Engineer: What is the target, and what kind of site does it offer?

Analyst: It is an exonuclease domain-containing protein from Mycobacteriaceae, possibly just one domain of it. The site is a mostly helical surface mixing hydrophobic and charged side chains. Every structure and binding effect here is predicted by computation, not measured in a laboratory.

Engineer: The target sequence is: MKPLVFLDTETTGLHADRQPWEIAMLRRDDAGESRIVMYIDLADLDLDAAEPAGLRISRFASRHPQVVYGPIHLPLVHREHEAAEIVRDWTMDATIVGVVPSFDTHCLRKMLARHQLLPGWSPKLVDVIALAARHVLDYGRTPESDSTQLSRQCGVRPPGASCRHTALGDARWAMRWYDQLAGRLVSRLAQ

The starting design, a 65-residue minibinder, is: MSDKEVEEAYRKIMARFFEKVKNGEEVTEEDKEGYLNEIRAIVRTPEEERLYFVLARFKFRKYGR

Here is the predicted structure of the unmutated complex.
Amino acid sequence: MKPLVFLDTETTGLHADRQPWEIAMLRRDDAGESRIVMYIDLADLDLDAAEPAGLRISRFASRHPQVVYGPIHLPLVHREHEAAEIVRDWTMDATIVGVVPSFDTHCLRKMLARHQLLPGWSPKLVDVIALAARHVLDYGRTPESDSTQLSRQCGVRPPGASCRHTALGDARWAMRWYDQLAGRLVSRLAQ
Amino acid sequence: MSDKEVEEAYRKIMARFFEKVKNGEEVTEEDKEGYLNEIRAIVRTPEEERLYFVLARFKFRKYGR
């Protein structure tokens, strides 16, 4: 089967030069499913350029291991160049699926470029928001503009408060959403 | 106090730090503690304190001394 990577990042803001500080990937291929969560080492983050609002919503100060536990070596913390190599390897020839994944791939393309890497993922992204809106319209309903409300419209439970705006929680949300919509397409609303 | 008002208050505190740096003045550890105490007075939650302390300490390390 063609590999799927359900992907989400938490970033230092919304600006063009934003950096990911948390990356989650859920890979589905012929060997099964695997996952990784990575935090970018504080040494590689430009916190001077960071936007407090973005860091606040993703709870950076309470969730980045080096902020919580100090600047020690931690298994989930990666230097940016190491994370770039892992992202490249995990996404090679894969279709990226996410909640507005173009936001994440734009950021990740720049991260790879900083380390002389080119993205290897399929240029065709799967945006679960776009799939959801089409699904709802196909059944004659108006898609909700809010993503959590749209998720409920599709019969997909949004992440709980502790999981929302975490890379892993939102990546798992994209996966549940994708599977719900893909399952409905396959089984079709047969009467 | 709104998120924007806290952010503005933080920026005013840090503007005084940057003025010292701009003027070539030494920013002492006592000065840094003073700025952090002012930040503590404007933040509304422990999470917000932690966030602005991280941001302030990064600037102290990058531009201070």

How do they meet?

Analyst: Mainly through the binder's third helix, with help from its first. They face target Leu47, Pro52, Leu55, Ala61 and Val67, along with the charged Asp48 and Arg56. Mutations always refer to the binder, and each variant is built on and compared with the current lead, initially this design.

Engineer: What do Phe58Ile and Phe60Tyr do? Phe58 rests against target Leu47 and Asp48, while binder Phe60 makes no stable contact.

Analyst: The variant ranks lower and cannot be placed reliably on the target. Isoleucine may cover less of this surface than the aromatic ring, but the two effects cannot be separated.

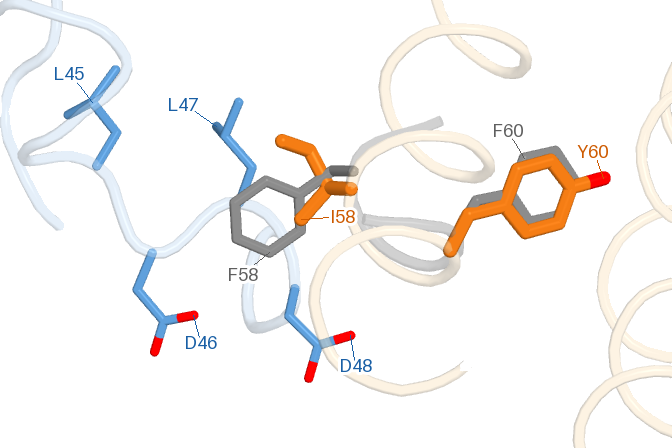
Phe58Ile and Phe60Tyr near target Leu47 and Asp48, with old side chains gray, new ones orange and target residues blue. Here and below, any dashes link polar atoms that lie close in one sampled model; the description keeps to bonds found in a majority of the models.

Engineer: Consider Glu7Gln, Glu47Thr, Leu55Val and Lys59Val. Glu7 and binder Leu55 touch target Pro52, Glu47 hydrogen-bonds to target Ser62, and Lys59 forms a salt bridge with target Asp48.

Analyst: Predicted binding is far weaker, with no trustworthy pose. Valine cannot keep the salt bridge, and three β-branched residues may also destabilize the third helix.

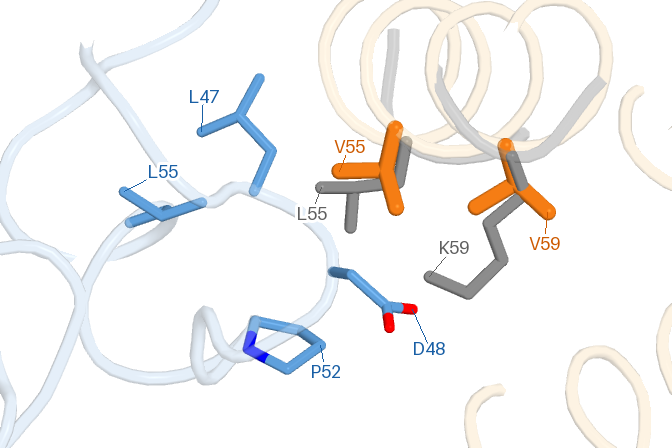
Leu55Val and Lys59Val, overlaid on the earlier pose, near target Asp48 and Pro52.

Engineer: And Glu47Arg with Arg50His? Glu47 has that bond to target Ser62, and Arg50 lies against target Ala61.

Analyst: The modelled interface deteriorates sharply, leaving the binder's position uncertain. Reversing the charge at 47 could repel target Arg56, and histidine has less reach than arginine.

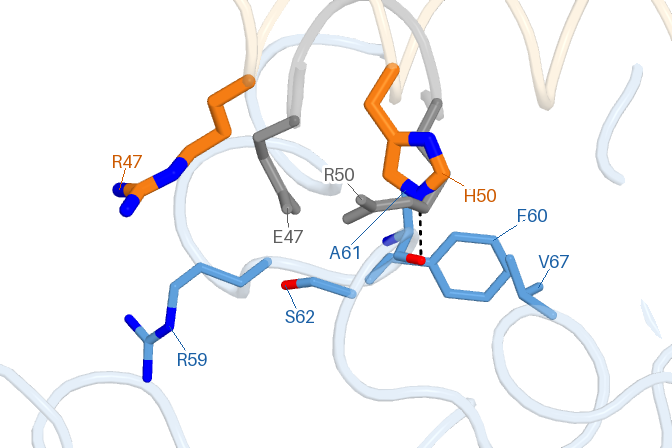
Arg50His and Glu47Arg near target Ala61 and Ser62.

Engineer: What about Arg16Lys, Leu36Lys, Arg50Asp and Phe58Ile? Arg16 and Leu36 have no regular partner, Arg50 touches target Ala61, and Phe58 touches target Leu47 and Asp48.

Analyst: This variant ranks far lower, without a dependable pose. Aspartate may be too short to cover Ala61, and lysine at 36 could disturb the binder's own packing.

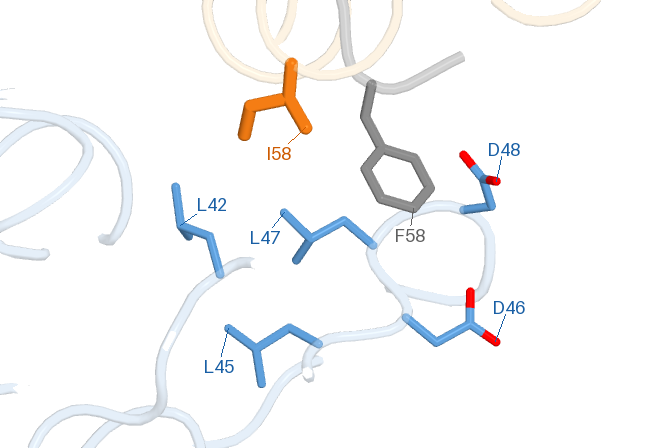
Phe58Ile near target Leu42, Leu47 and Asp48.

Engineer: Take Asp3Glu, Met14Ala and Phe58Ile. Asp3, in the first helix, forms a salt bridge with target Arg56. Met14 has no stable contact, and Phe58 meets target Leu47 and Asp48.

Analyst: The modelled interface improves, making this the current lead. The pose shifts. Glu3 keeps the salt bridge and also reaches target Ala53, Ile58 rests on Leu47, and Ala14 stays out of contact. Binder Glu7 gains a hydrogen bond to the Ala53 backbone, and Tyr10 meets target Pro52. Glu47 leaves Ser62 for Arg56, while binder Glu48 loses its salt bridge to Arg56 and binder Arg44 no longer sits near that like charge. The longer glutamate may allow this reseating, but no single mutation can be credited: Phe58Ile also appears in two lower-ranked variants.

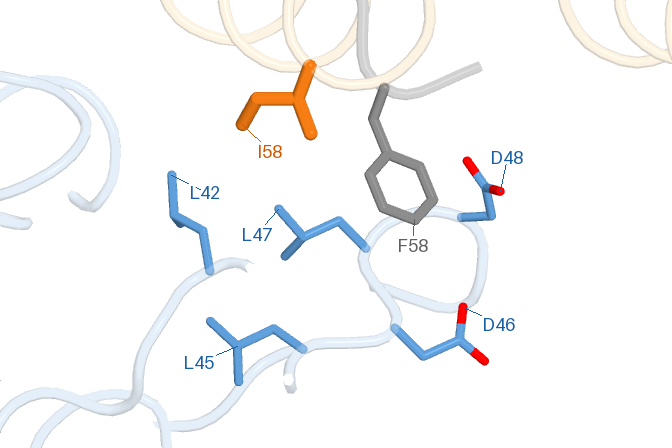
Phe58Ile near target Leu42, Leu45 and Leu47.

Engineer: How do Leu51Ala, Leu55Met and Lys62Tyr fare? Leu51 sits against target Pro52, Leu55 and Arg56. Binder Leu55 meets target Leu47 and Leu55, and Lys62 has no lasting contact.

Analyst: The variant is predicted to bind much worse, and no clear pose emerges. Alanine probably leaves a gap in the middle of the hydrophobic contact.

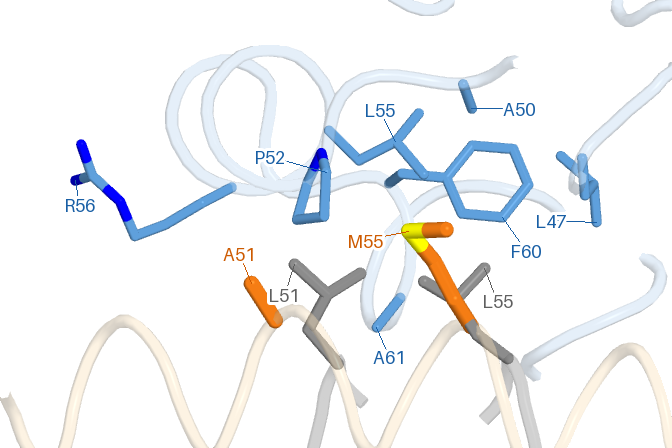
Leu55Met and Leu51Ala near target Leu47, Pro52 and Leu55.

Engineer: Suppose the mutations are Leu51Met and Ile58Val. Leu51 covers target Pro52, Leu55 and Arg56, and Ile58 touches target Leu47.

Analyst: Predicted binding weakens greatly, and the placement is unreliable. Both replacements are hydrophobic, so shape probably matters: methionine lacks leucine's branch, and valine is a carbon smaller than isoleucine.

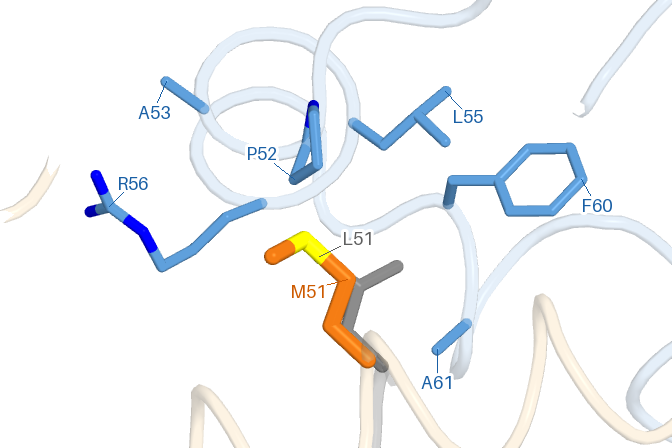
Leu51Met near target Pro52, Leu55 and Arg56.

Engineer: What of Arg11Gln, Glu47Gln, Lys59Gln and Lys62Glu? Arg11 grazes target Ala50, Glu51 and Pro52. Glu47 lies against target Arg56, Lys59 pairs with target Asp48, and Lys62 has no steady partner.

Analyst: It ranks far lower, with no settled pose. The glutamines remove charges that complement Arg56 and Asp48, and Glu62 may add repulsion near Asp48.

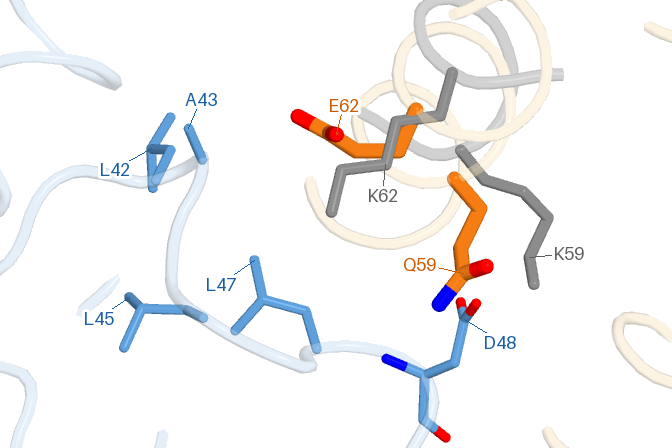
Lys62Glu and Lys59Gln, overlaid on the earlier pose, near target Leu45 and Asp48.

Engineer: Now Phe18Met, Leu51Arg, Ile58Leu and Tyr63Gln. Phe18 and Tyr63 only brush target Asp48, Leu51 meets target Pro52, Leu55 and Arg56, and Ile58 meets target Leu47.

Analyst: The modelled interface deteriorates badly, and the binder's location is unclear. Arginine at 51 is a plausible cause, putting a positive charge into a hydrophobic spot beside Arg56.

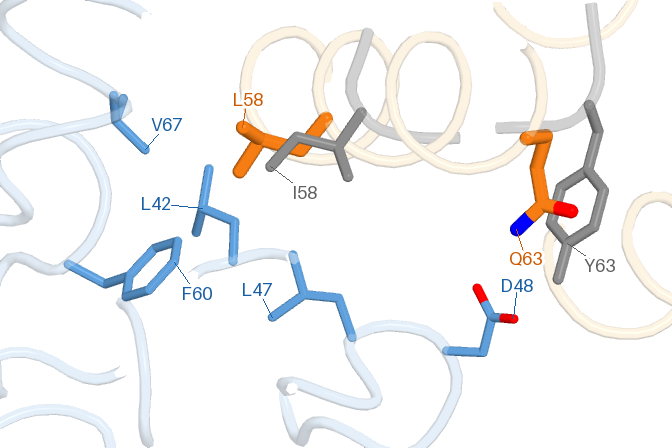
Ile58Leu and Tyr63Gln near target Leu47, Asp48 and Phe60.

Engineer: What happens with Glu47Leu, Glu48Gln and Leu55Val? Glu47 touches target Arg56, Glu48 has no stable contact now, and binder Leu55 lies on target Leu47 and Leu55.

Analyst: Predicted binding is much weaker, and no arrangement is convincing. Two negative charges vanish from the neighbourhood of Arg56, and valine may fall short of the target leucines.

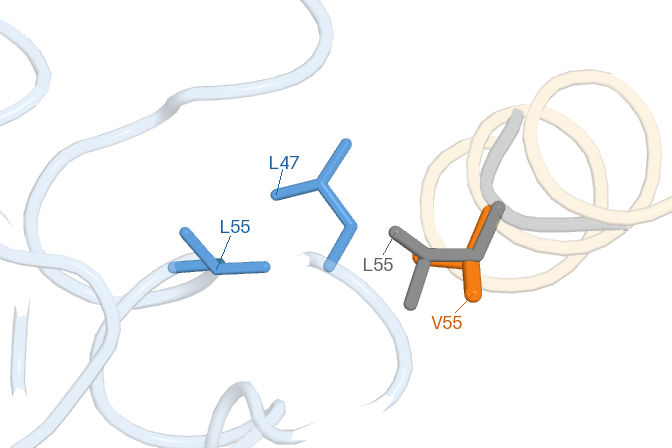
Leu55Val, overlaid on the earlier pose, near target Leu47 and Leu55.

Engineer: And Tyr63Leu with Gly64Arg? Tyr63 ends the third helix, just skimming target Asp48, and Gly64 follows it without a regular contact.

Analyst: This variant is predicted to bind better and becomes the current lead. Neither new residue holds onto the target, so the gains are elsewhere. Binder Arg11 hydrogen-bonds to the backbone of target Ala50, Lys62 does the same with target Leu45, and Lys59 presses against Asp48. Replacing glycine might steady the helix end, though the contacts do not establish why these changes follow.

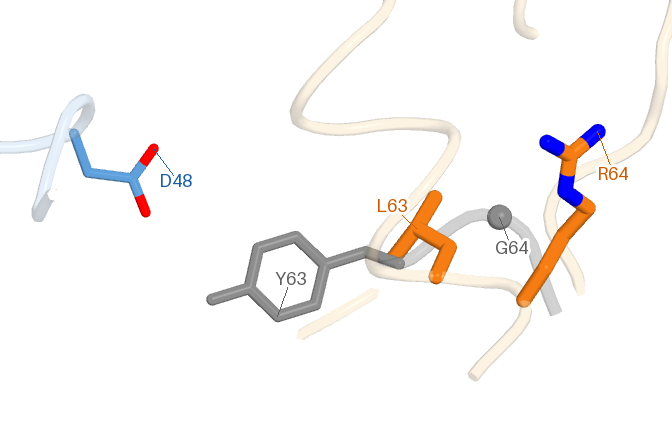
Tyr63Leu and Gly64Arg near target Asp48.

Engineer: What about Glu3Asp and Ile58Phe, which restore two starting residues? Glu3 touches target Ala53 and pairs with Arg56, while Ile58 now nestles among target Leu42, Leu47 and Phe60.

Analyst: The variant ranks far lower. Asp3 keeps the salt bridge but loses Ala53, and Phe58 retains only Leu47. Binder Arg44 again approaches Arg56, Arg11 loses its backbone bond, and binder Leu55 slips from target Leu55 to Pro52. This suggests that Glu3, Ile58 or both help seat the binder, and that Ala14 cannot do so alone.

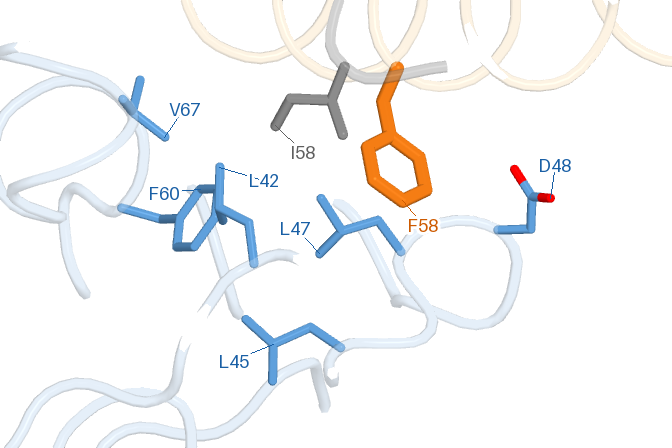
Ile58Phe near target Leu42, Leu47 and Phe60.

Engineer: Consider Glu7Leu and Lys62Glu. Glu7 touches target Pro52 and hydrogen-bonds to the Ala53 backbone, while Lys62 bonds to the backbone of target Leu45.

Analyst: It is predicted to bind far worse and has no reliable pose. Leucine's side chain cannot hydrogen-bond, and glutamate cannot replace lysine as a donor to a backbone carbonyl.

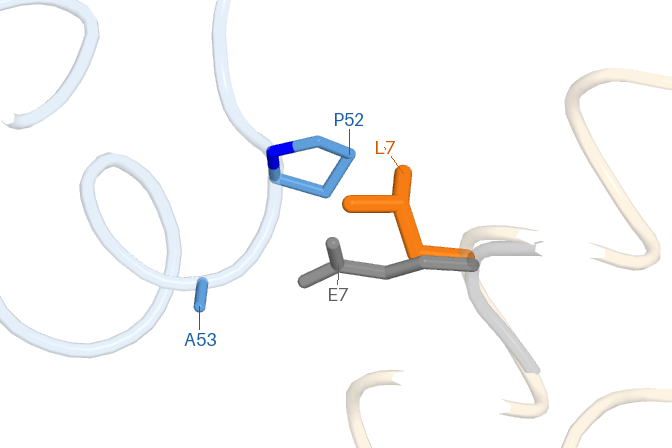
Glu7Leu, overlaid on the earlier pose, near target Pro52 and Ala53.

Engineer: How about Glu3Lys, Glu7Ser, Glu47Gln and Lys62Arg? Glu3 and Glu47 both meet target Arg56, Glu7 meets target Pro52 and Ala53, and Lys62 bonds to target Leu45.

Analyst: The modelled interface deteriorates severely, leaving the pose in doubt. Three acidic side chains disappear, and Lys3 probably turns attraction to Arg56 into repulsion. Arg62 cannot be judged separately.

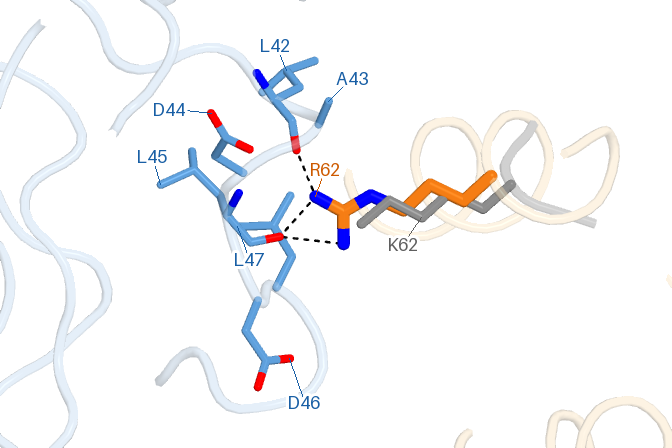
Lys62Arg near target Leu42, Ala43 and Leu45.

Engineer: What do Glu3Tyr and Arg11Trp do? Glu3 has its salt bridge with target Arg56, and Arg11 its bond to the backbone of target Ala50.

Analyst: Predicted binding is far weaker, with no credible placement. Tyrosine cannot form the salt bridge, and rigid tryptophan is unlikely to reproduce arginine's hydrogen bond.

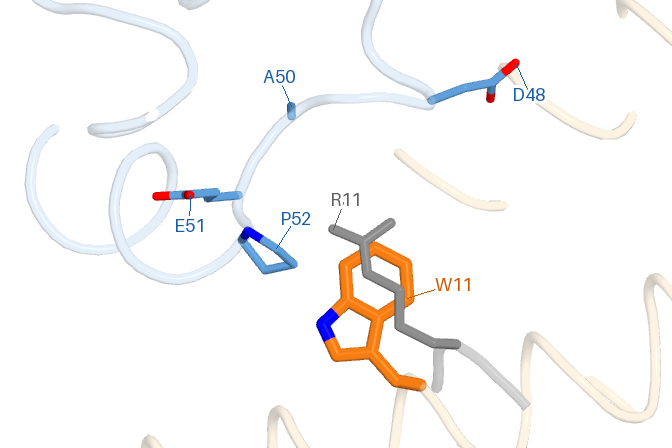
Arg11Trp near target Ala50, Glu51 and Pro52.

Engineer: Take Arg11Met, Leu51Phe and Arg61Val. Arg11 bonds to target Ala50, Leu51 fits against target Pro52, Leu55 and Arg56, and Arg61 lightly brushes target Leu42 and Pro71.

Analyst: This one ranks much lower, and its pose is unresolved. Methionine gives up the hydrogen bond, and phenylalanine may be too bulky for leucine's place.

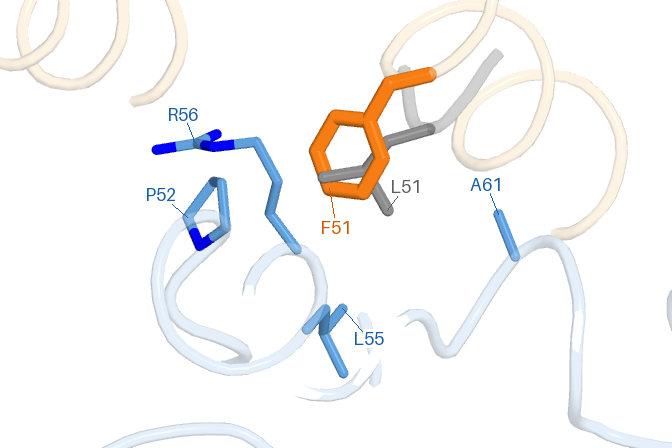
Leu51Phe near target Pro52, Leu55 and Arg56.

Engineer: What about Glu19Ala, Tyr35Leu, Arg50Lys and Phe60Tyr? Only Arg50 has a steady contact, with target Ala61.

Analyst: Predicted binding is stronger, so this becomes the current lead. Lys50 touches both Ala61 and Ser62, the other three stay out of contact, and binder Glu7 loses its bond to the Ala53 backbone. Lysine may fit this edge better while keeping length and charge, but the other mutations could act through the binder's fold.

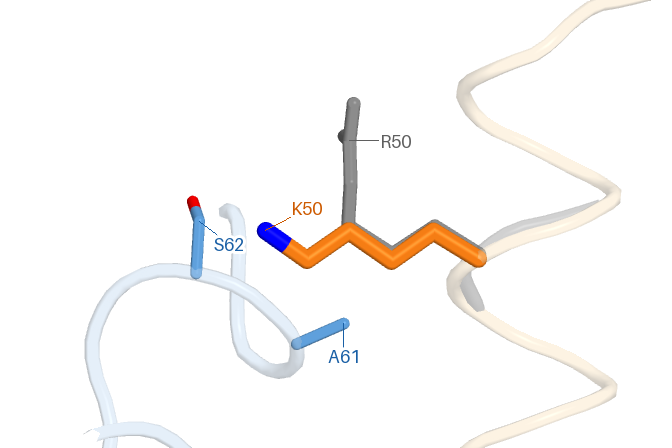
Arg50Lys near target Ala61 and Ser62.

Engineer: And Ser2Thr, Lys32Phe and Arg61Asp? None of the old residues has a stable target contact in the current lead.

Analyst: The ranking is essentially unchanged, and the current lead stays. The new residues also make no steady contact, which probably explains the tolerance. Binder Lys50 loses its contact with Ser62, so that contact may matter little.

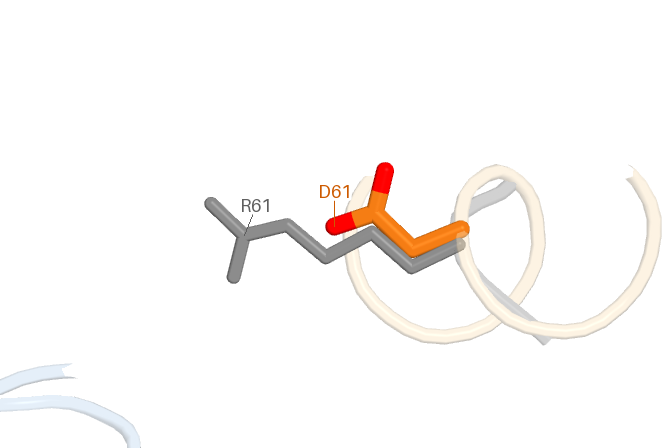
Arg61Asp, with no target residue near enough to be drawn.

Engineer: Which design is best overall?

Analyst: The one carrying Asp3Glu, Met14Ala, Glu19Ala, Tyr35Leu, Arg50Lys, Phe58Ile, Phe60Tyr, Tyr63Leu and Gly64Arg. It is predicted to bind far better than the start, with a confidently modelled interface.

Its sequence is: MSEKEVEEAYRKIAARFFAKVKNGEEVTEEDKEGLLNEIRAIVRTPEEEKLYFVLARIKYRKLRR

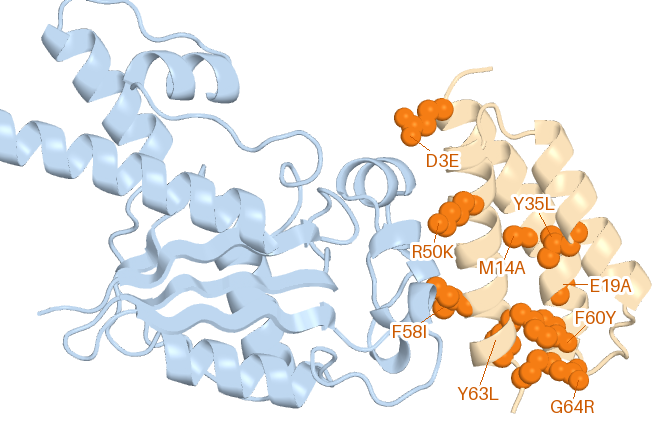
The final complex, with the target pale blue, the binder pale orange and side chains that differ from the start as orange spheres.

Engineer: So what does this target want from a binder?

Analyst: The predictions favor a row of branched aliphatic side chains along the third helix. Binder Leu51 covers target Pro52, Leu55 and Arg56, and Val54 meets target Ala61 and Val67. Binder Leu55 lies on target Leu47 and Leu55, while Ile58 fits among target Leu42, Leu47 and Phe60. Binder Tyr52 and Glu7 add packing against Pro52.

Around that row, they favor matching charges and long side chains: binder Glu3 and Glu47 beside target Arg56, Lys59 opposite Asp48, Lys50 over Ala61, and Lys62 bonding to the backbones of target Leu42 and Leu45.

They disfavor reshaping binder positions 51 and 55, shrinking Ile58, removing the acids near Arg56, neutralizing Lys59 or making position 62 acidic. Because every variant combines mutations, these preferences are inferences about individual residues, best supported where a pattern recurs, as at Leu51 and Glu47.